# Nanobody design against an alphaproteobacterial response regulator

Target, a response regulator from Alphaproteobacteria (possibly a single domain): MAGQTAPPLRLQNVRVLLVEDESLIGMLLELAFVEAGATVIGPLSQLEDAVLAAQEDSFDVAVLDVDLNGKDAYPAADVLEDRGIPFVFHTGHGTKRELRASYPTAPVIKKPTPPEEIITQLAKLV

Starting nanobody, numbered sequentially along the chain: EVQLVESGGGVVQPGGSLRLSCVASRISVSIHGMAWYRQTPGNQRDWLATILRKGYKSYADSVKGRFTVSRDNAKNTVYLQMNSLRPEDTALYYCRDLRDDYWGQGTLVTVSS

Folding the sequences together gives this model.
Amino acid sequence: MAGQTAPPLRLQNVRVLLVEDESLIGMLLELAFVEAGATVIGPLSQLEDAVLAAQEDSFDVAVLDVDLNGKDAYPAADVLEDRGIPFVFHTGHGTKRELRASYPTAPVIKKPTPPEEIITQLAKLV
Amino acid sequence: EVQLVESGGGVVQPGGSLRLSCVASRISVSIHGMAWYRQTPGNQRDWLATILRKGYKSYADSVKGRFTVSRDNAKNTVYLQMNSLRPEDTALYYCRDLRDDYWGQGTLVTVSS
Repeated sequence: MAGQTAPPLRLQNVRVLLVEDESLIGMLLELAFVEAGATVIGPLSQLEDAVLAAQEDSFDVAVLDVDLNGKDAYPAADVLEDRGIPFVFHTGHGTKRELRASYPTAPVIKKPTPPEEIITQLAKLV
Repeated sequence: EVQLVESGGGVVQPGGSLRLSCVASRISVSIHGMAWYRQTPGNQRDWLATILRKGYKSYADSVKGRFTVSRDNAKNTVYLQMNSLRPEDTALYYCRDLRDDYWGQGTLVTVSS
């Protein structure tokens, strides 16, 4: 009876591409996703690495920061759309209106947001 | 069935140019991301260039400034313009549909001194 208090793993067997340029945030999210049962590709902080991983790697869902060291992550989002892979934006900037116009099916999550809310969105997409 | 057919390979001297073509059938190059790769014997395929539906283009460092990817929607064709060719560019060249992961059979490029 005592061994049945653990919650179910919400991202069990889910492979997540994580694109985030802030190292502390990236480490926090990676830990949270792994604890939720996911395998994480990343955190990737450079746009060129993110585009290549989005194109070449095998995964189920992605989390994209919009601003990667002063560059917009939209090329990585465009790869994901062209591959038909779902993703969420995780952003600190007020570009939600443009994101919704350009990427109408991708949820936009503002920073700061607890990792649990991001996990909830990822679980809905897979 | 989706088919991708590469052509335009051949033998060329160093410093020369070639234009490769990838003709697609049963998919549209205007709504699928397309990419070019090359392969030498015993090695994995190396990514070279990508053109996405929304027009974003990207290149591997090894070919940046020498190769240009483009497409012609009316001919359902993606191109790779290869300039300033070097002996290390000798390889079998493939195009790939990013959406459904279809590959062509390849076209051989030989750059010989």

All structures and effects on binding described here were predicted by computer, not measured.

## 1. R99->K

Swapping R99->K in CDR3 was predicted to weaken binding. The arginine had rested against the target's D82, whereas the lysine candidate could not be placed on the target with confidence. Both residues are positive, which suggested that charge alone was not enough here. The starting design remained the reference.

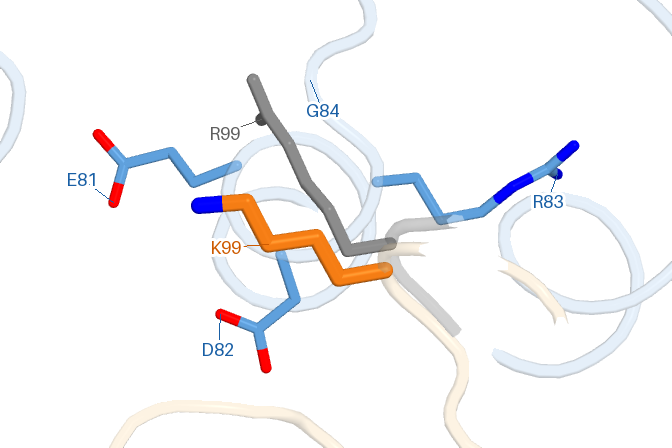
R99->K near target E81, D82 and R83, with the old side chain in gray, the new one in orange and target residues in blue. Each close-up shows one of several predicted models, with close polar atoms joined by dashes; the discussion ignores those that don't recur across predictions.

## 2. K54->R

The CDR2 swap K54->R gave a predicted gain and became the reference. Lysine had formed salt bridges with target D78 and E81 and a hydrogen bond to the backbone of S102. Arginine kept D78, gave up the others and hydrogen-bonded to target Y103, plausibly helped by its longer reach and broader head.

Its neighbors adjusted too. Binder R53 gained a salt bridge to D78, binder L52 traded target D78 and D82 for the less polar P75, and binder W47 lost contact with target Q55. The benefit may have come from this wider rearrangement.

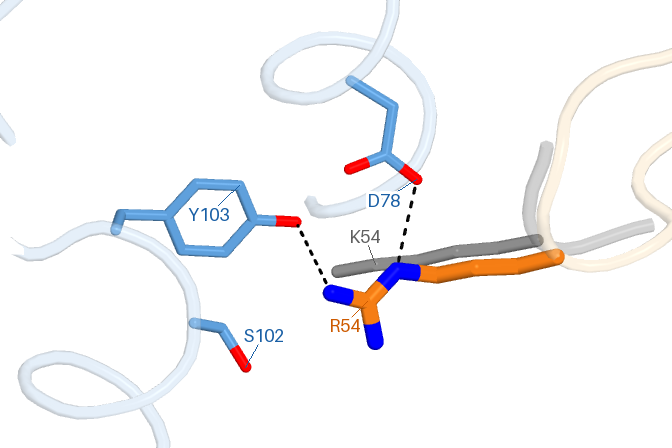
K54->R with target D78, S102 and Y103, the old binder overlaid on the new pose.

## 3. S58->L

With S58->L in CDR2, the nanobody was predicted to bind more tightly. Serine had made no lasting contact, while leucine reached E48 and V51 on a target helix. Covering the valine and the carbon stem of the glutamate probably extended the hydrophobic part of the interface. This candidate took over as the reference.

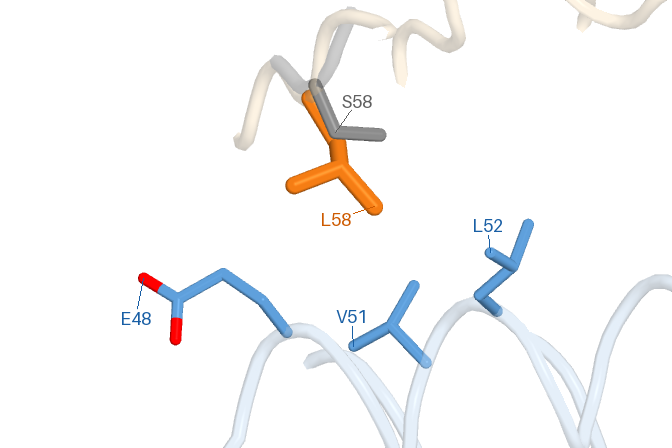
S58->L beside target E48, V51 and L52.

## 4. K57->I/R96->K

The pair K57->I/R96->K was computed to be favorable, and both swaps were carried forward. Position 57 in CDR2 had no stable target contact before or after. In CDR3, position 96 lost its salt bridge to target E56, while binder L98 gained contact with target V79. These contacts did not clearly explain the gain, and neither swap could be credited alone, but the salt bridge appeared dispensable.

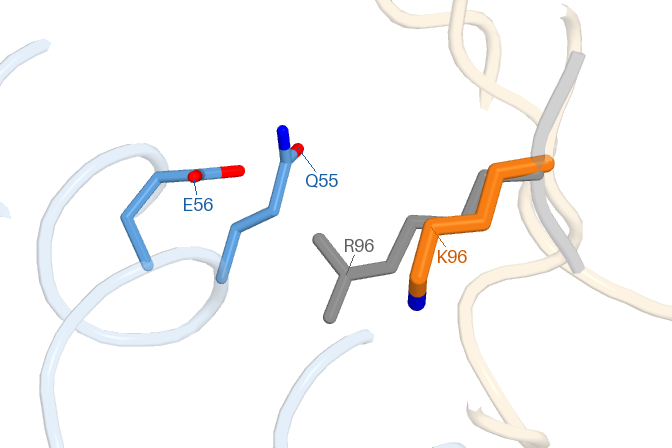
The R96->K swap near target Q55 and E56.

## 5. L52->N/Y56->N

A large predicted loss followed L52->N/Y56->N in CDR2, and the reference stayed unchanged. Binder L52 had lain against target P75 and V79, and binder Y56 had covered target L47, V51 and P75. With asparagines there, no reliable complex emerged. Small polar amides are likely poor partners for this nonpolar patch, although the share of each swap was unknown.

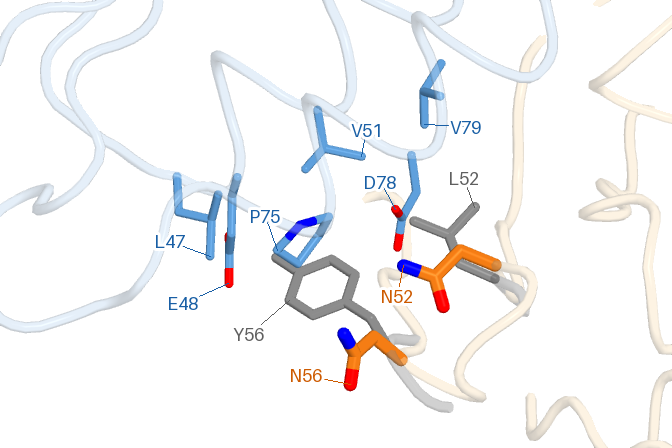
L52->N/Y56->N overlaid on the earlier design's pose, with target L47, V51, P75 and V79.

## 6. Y56->H

Y56->H was predicted to be severely damaging and was dropped. Tyrosine's contacts with target L47, V51 and P75 gave way to an uncertain binding pose. Histidine is aromatic but smaller and more polar, so the patch seemed to need a broad hydrophobic face rather than just any ring.

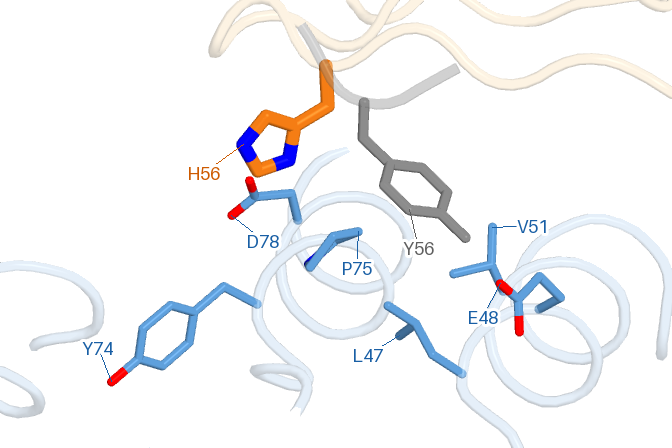
Y56->H among target L47, V51, Y74 and P75.

## 7. S28->A

The CDR1 swap S28->A was predicted to be tolerated, with essentially no change. Neither serine nor alanine engaged the target steadily, so removing the hydroxyl had little to disturb. The reference kept S28.

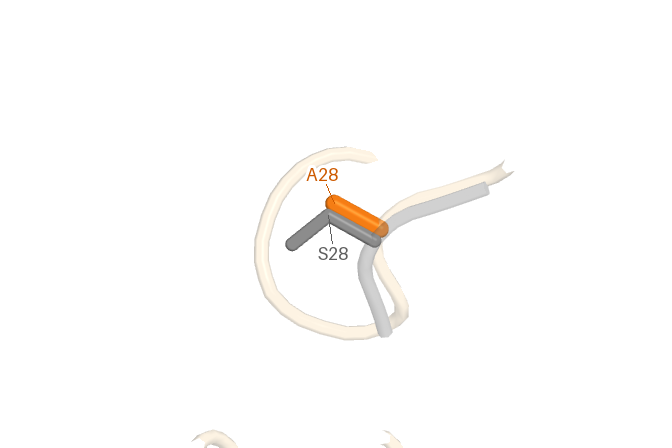
S28->A, with no target residue close enough to be drawn.

## 8. L52->Y

The candidate carrying L52->Y was predicted to bind far more weakly and was set aside. Leucine had fitted against target P75 and V79, but tyrosine left the complex without a dependable pose. A rigid ring with a polar tip may have been too bulky for a site that suited a compact aliphatic group.

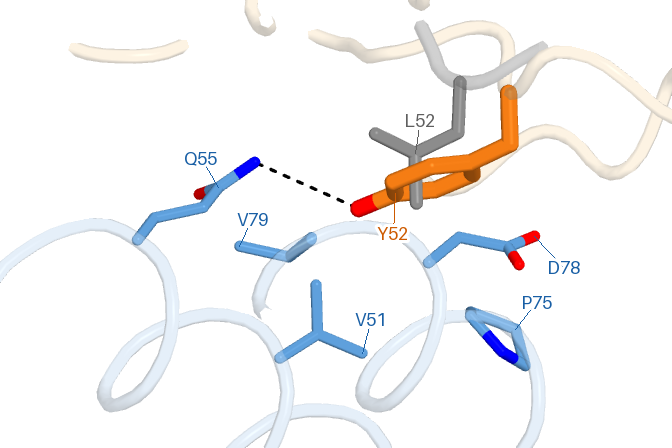
Binder L52->Y near target V51, P75, D78 and V79.

## 9. L98->F

In CDR3, L98->F was predicted to be advantageous and made the new reference. Phenylalanine touched the same target residues as leucine, Q55 and V79, and its larger, flat face probably covered them better. Nearby, binder H32 came to rest against target D82. Binder W47 regained contact with Q55, while binder T50 lost its packing there but still hydrogen-bonded to it.

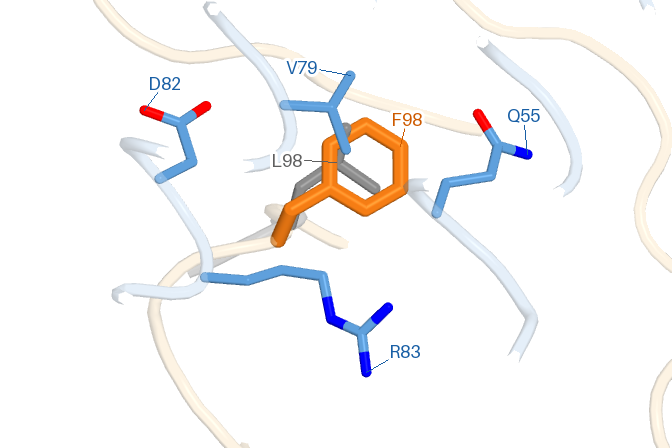
L98->F with target Q55, V79, D82 and R83.

## 10. F98->Q

F98->Q was computed to be strongly unfavorable, so phenylalanine stayed. The ring had lain against target Q55 and V79, and the glutamine candidate had no convincing placement. A flexible amide could in principle hydrogen-bond to Q55, but it would probably cover the valine poorly.

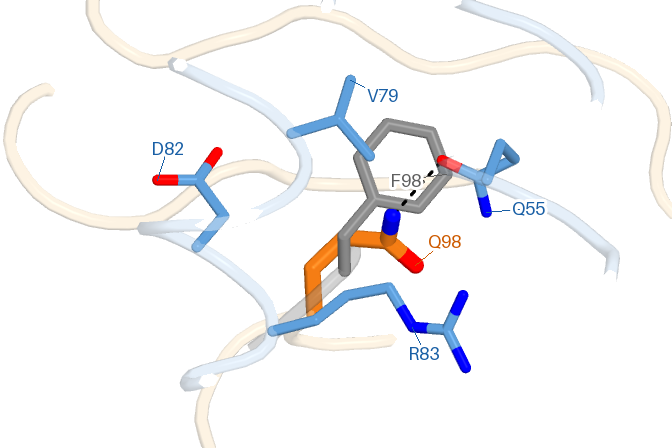
F98->Q near target Q55 and V79.

## 11. R53->F

Swapping R53->F in CDR2 produced a predicted loss and was not kept. Arginine had formed salt bridges with target D78 and E81, while phenylalanine merely leaned on D78. Binder W47 also lost contact with target Q55. The complex survived, but a neutral ring apparently could not replace charge pairing on this acidic stretch of helix.

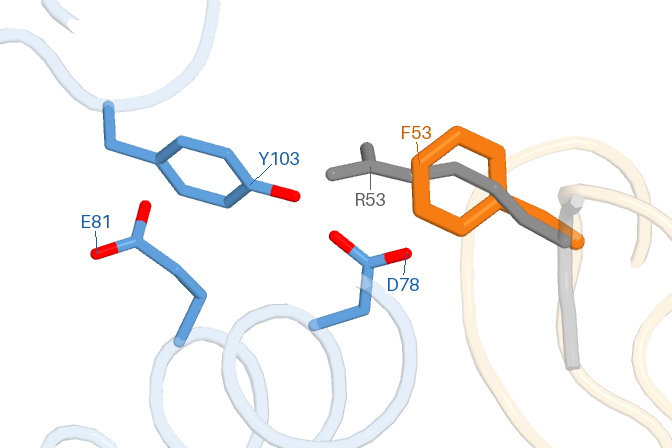
R53->F beside target D78, E81 and Y103.

## 12. R54->F/Y56->R

R54->F/Y56->R was predicted to weaken binding sharply, leaving the reference in place. Arginine 54 had bonded to target D78 and Y103, and tyrosine 56 had covered target L47, V51 and P75. The candidate's pose was unreliable. CDR2 still had an arginine and an aromatic across these positions, but each likely faced an unsuitable surface. Either swap could have driven the loss.

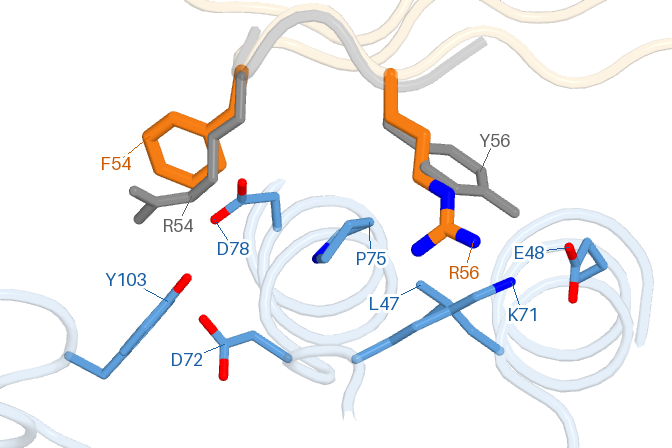
R54->F/Y56->R overlaid on the earlier design's pose, with target L47, P75, D78 and Y103.

## 13. F98->I

A large predicted loss came with F98->I, which was discarded. Isoleucine still touched target Q55 and V79, but binder H32 lost its hydrogen bond and packing with target D82, and binder W47 lost Q55. New contacts from binder T50 to Q55 and from binder R53 to D82 did not compensate. Since leucine had served reasonably well, shape seemed to matter beyond hydrophobicity, with isoleucine's branch near the backbone a possible cause.

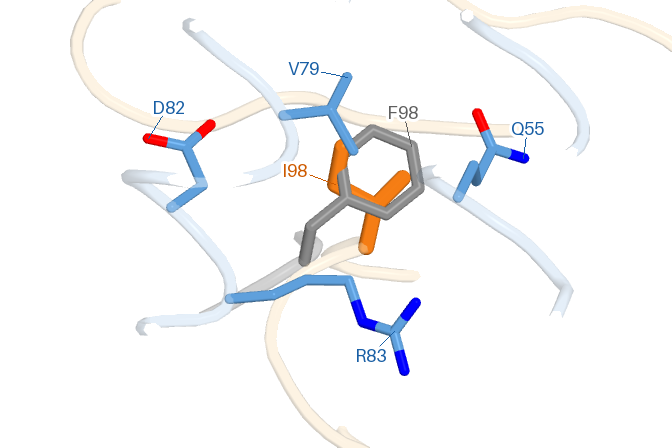
F98->I with target Q55, V79 and D82.

## 14. T50->I

The CDR2 swap T50->I was predicted to be highly damaging and was not adopted. Threonine's hydrogen bond to target Q55 became a nonpolar contact. Binder Y37 picked up a hydrogen bond to Q55 and binder R53 a salt bridge to target D82, while binder H32 lost its hold on D82. A small hydroxyl-bearing residue apparently suited the glutamine better than added hydrophobic bulk.

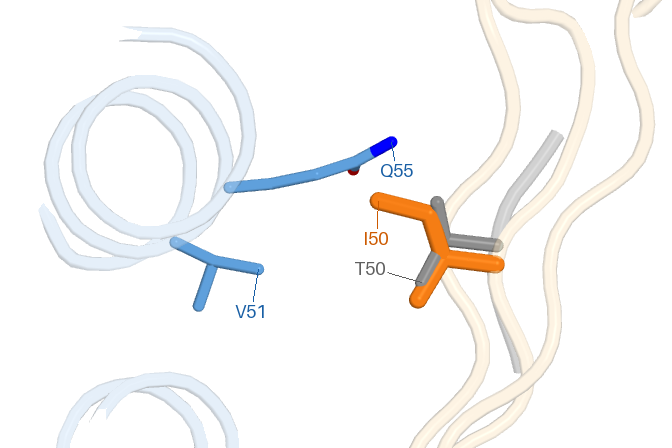
T50->I next to target V51 and Q55.

## 15. R53->Y/F98->H

With R53->Y/F98->H, binding was predicted to be much weaker, and the reference held. No trustworthy pose remained. The pair removed the charge that had met target D78 and E81 and put a smaller, polar ring where phenylalanine had met Q55 and V79. Both changes resembled earlier losses at these positions, but their effects could not be separated.

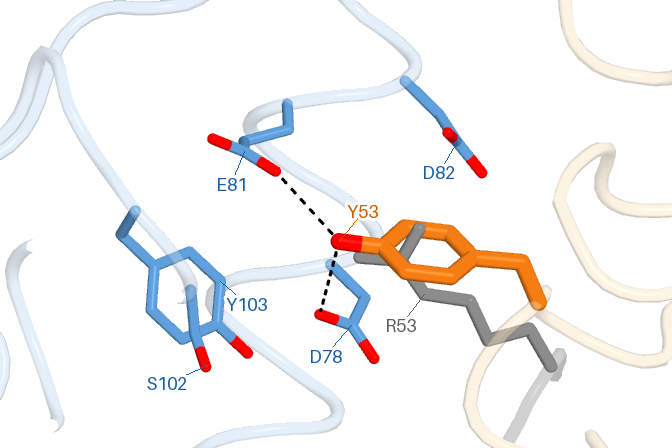
The R53->Y swap near target D78, E81 and D82.

## 16. R99->H

R99->H was computed to be unfavorable, so arginine was retained. In this reference, arginine only grazed target D82. Histidine formed a hydrogen bond to that residue's backbone, while binder W47 lost contact with target Q55. As with lysine earlier, the local contacts offered no clear reason why arginine fared better.

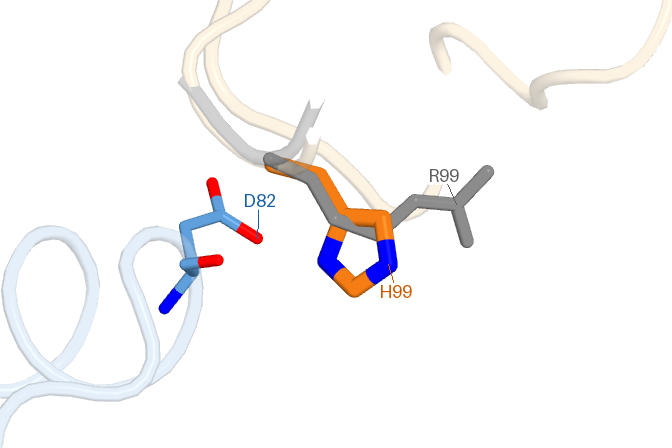
R99->H beside target D82.

## 17. R53->D/L58->N

The combination R53->D/L58->N brought a steep predicted loss and was dropped. Its binding pose was uncertain. Aspartate put a negative charge where arginine had paired with target D78 and E81, probably causing repulsion. Asparagine also took away the hydrophobic group that had reached target E48 and V51, though neither swap was tested alone.

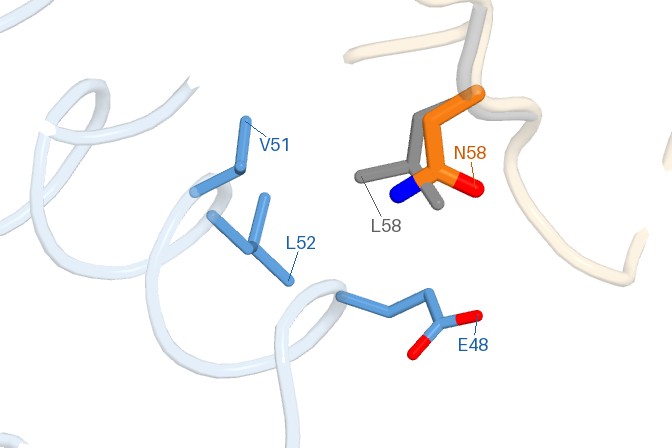
The L58->N swap overlaid on the earlier design's pose, with target E48, V51 and L52.

## 18. Y56->K

The Y56->K candidate was predicted to bind far more weakly and was not carried forward. Tyrosine had spanned target L47, V51 and P75, whereas lysine yielded no well-defined complex. A slender, charged chain was probably a poor cover for that nonpolar surface, even with the target's acidic E48 nearby.

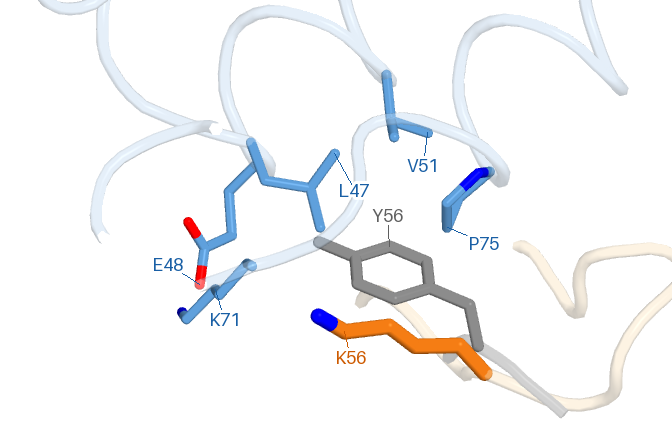
Y56->K overlaid on the earlier design's pose, with target L47, E48, V51 and P75.

## 19. L52->I/R53->H

L52->I/R53->H was computed to be very unfavorable, and the reference stood. The candidate could not be positioned reliably. Isoleucine changed the shape of the group that had met target P75 and V79, and histidine, shorter and mostly neutral, was unlikely to reproduce arginine's salt bridges with D78 and E81. The pairing left open whether isoleucine alone would have been tolerated.

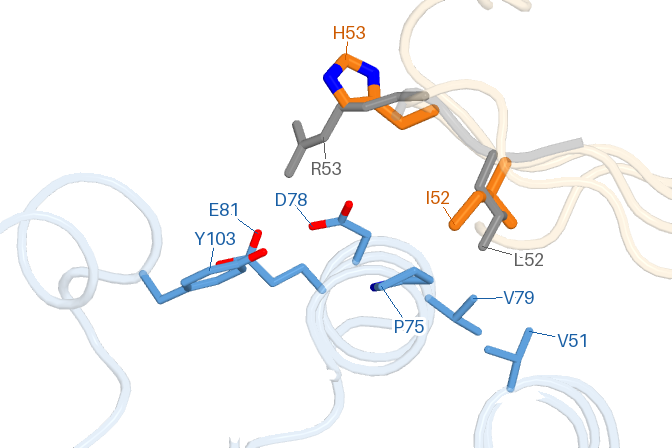
Binder L52->I/R53->H near target P75, D78, V79 and E81.

## What the predictions favored

The best design was candidate 9, which carried K54->R/K57->I/S58->L/R96->K/L98->F. It was predicted to bind far more tightly than the starting nanobody, through a confidently modelled interface.

Final sequence: EVQLVESGGGVVQPGGSLRLSCVASRISVSIHGMAWYRQTPGNQRDWLATILRRGYILYADSVKGRFTVSRDNAKNTVYLQMNSLRPEDTALYYCKDFRDDYWGQGTLVTVSS

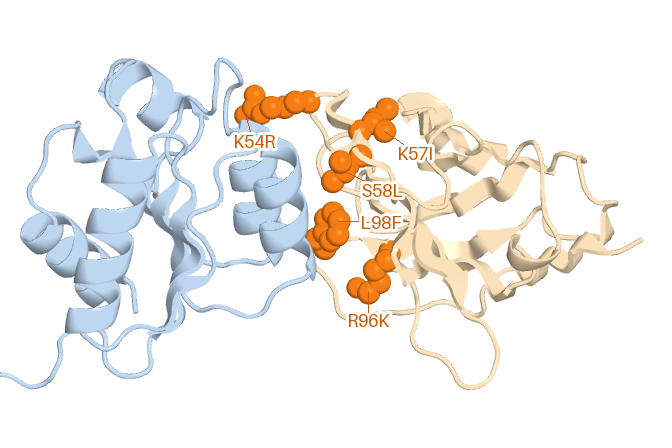
The whole final complex, with the target in pale blue, the binder in pale orange and side chains that differ from the start as orange spheres.

The predictions favored hydrophobic cover of the right shape on the target's helices. On the binder, this meant leucine at 52 against P75 and V79, tyrosine at 56 across L47, V51 and P75, leucine at 58 against E48 and V51, and phenylalanine at 98 against Q55 and V79.

For the target's acidic edge, they favored arginine at binder 53, pairing with D78 and E81, and at 54, reaching D78 and Y103. Target Q55 was better served by the hydroxyl of binder T50 than by isoleucine. Binder H32 and the G33 backbone hydrogen-bonded to target D82, while framework Y37 and W47 met target E56 and target L52 and Q55, respectively, though these four binder positions were never varied. Arginine was also preferred at binder 99, for unclear reasons.

The predictions argued against smaller polar or charged residues at binder 56, a bulky tyrosine at 52, glutamine or isoleucine at 98, and loss of the positive charge at 53. Added hydrophobicity was favored where it met nonpolar target surface with a suitable shape, and disfavored where it replaced the polar bonds made by T50 or R53.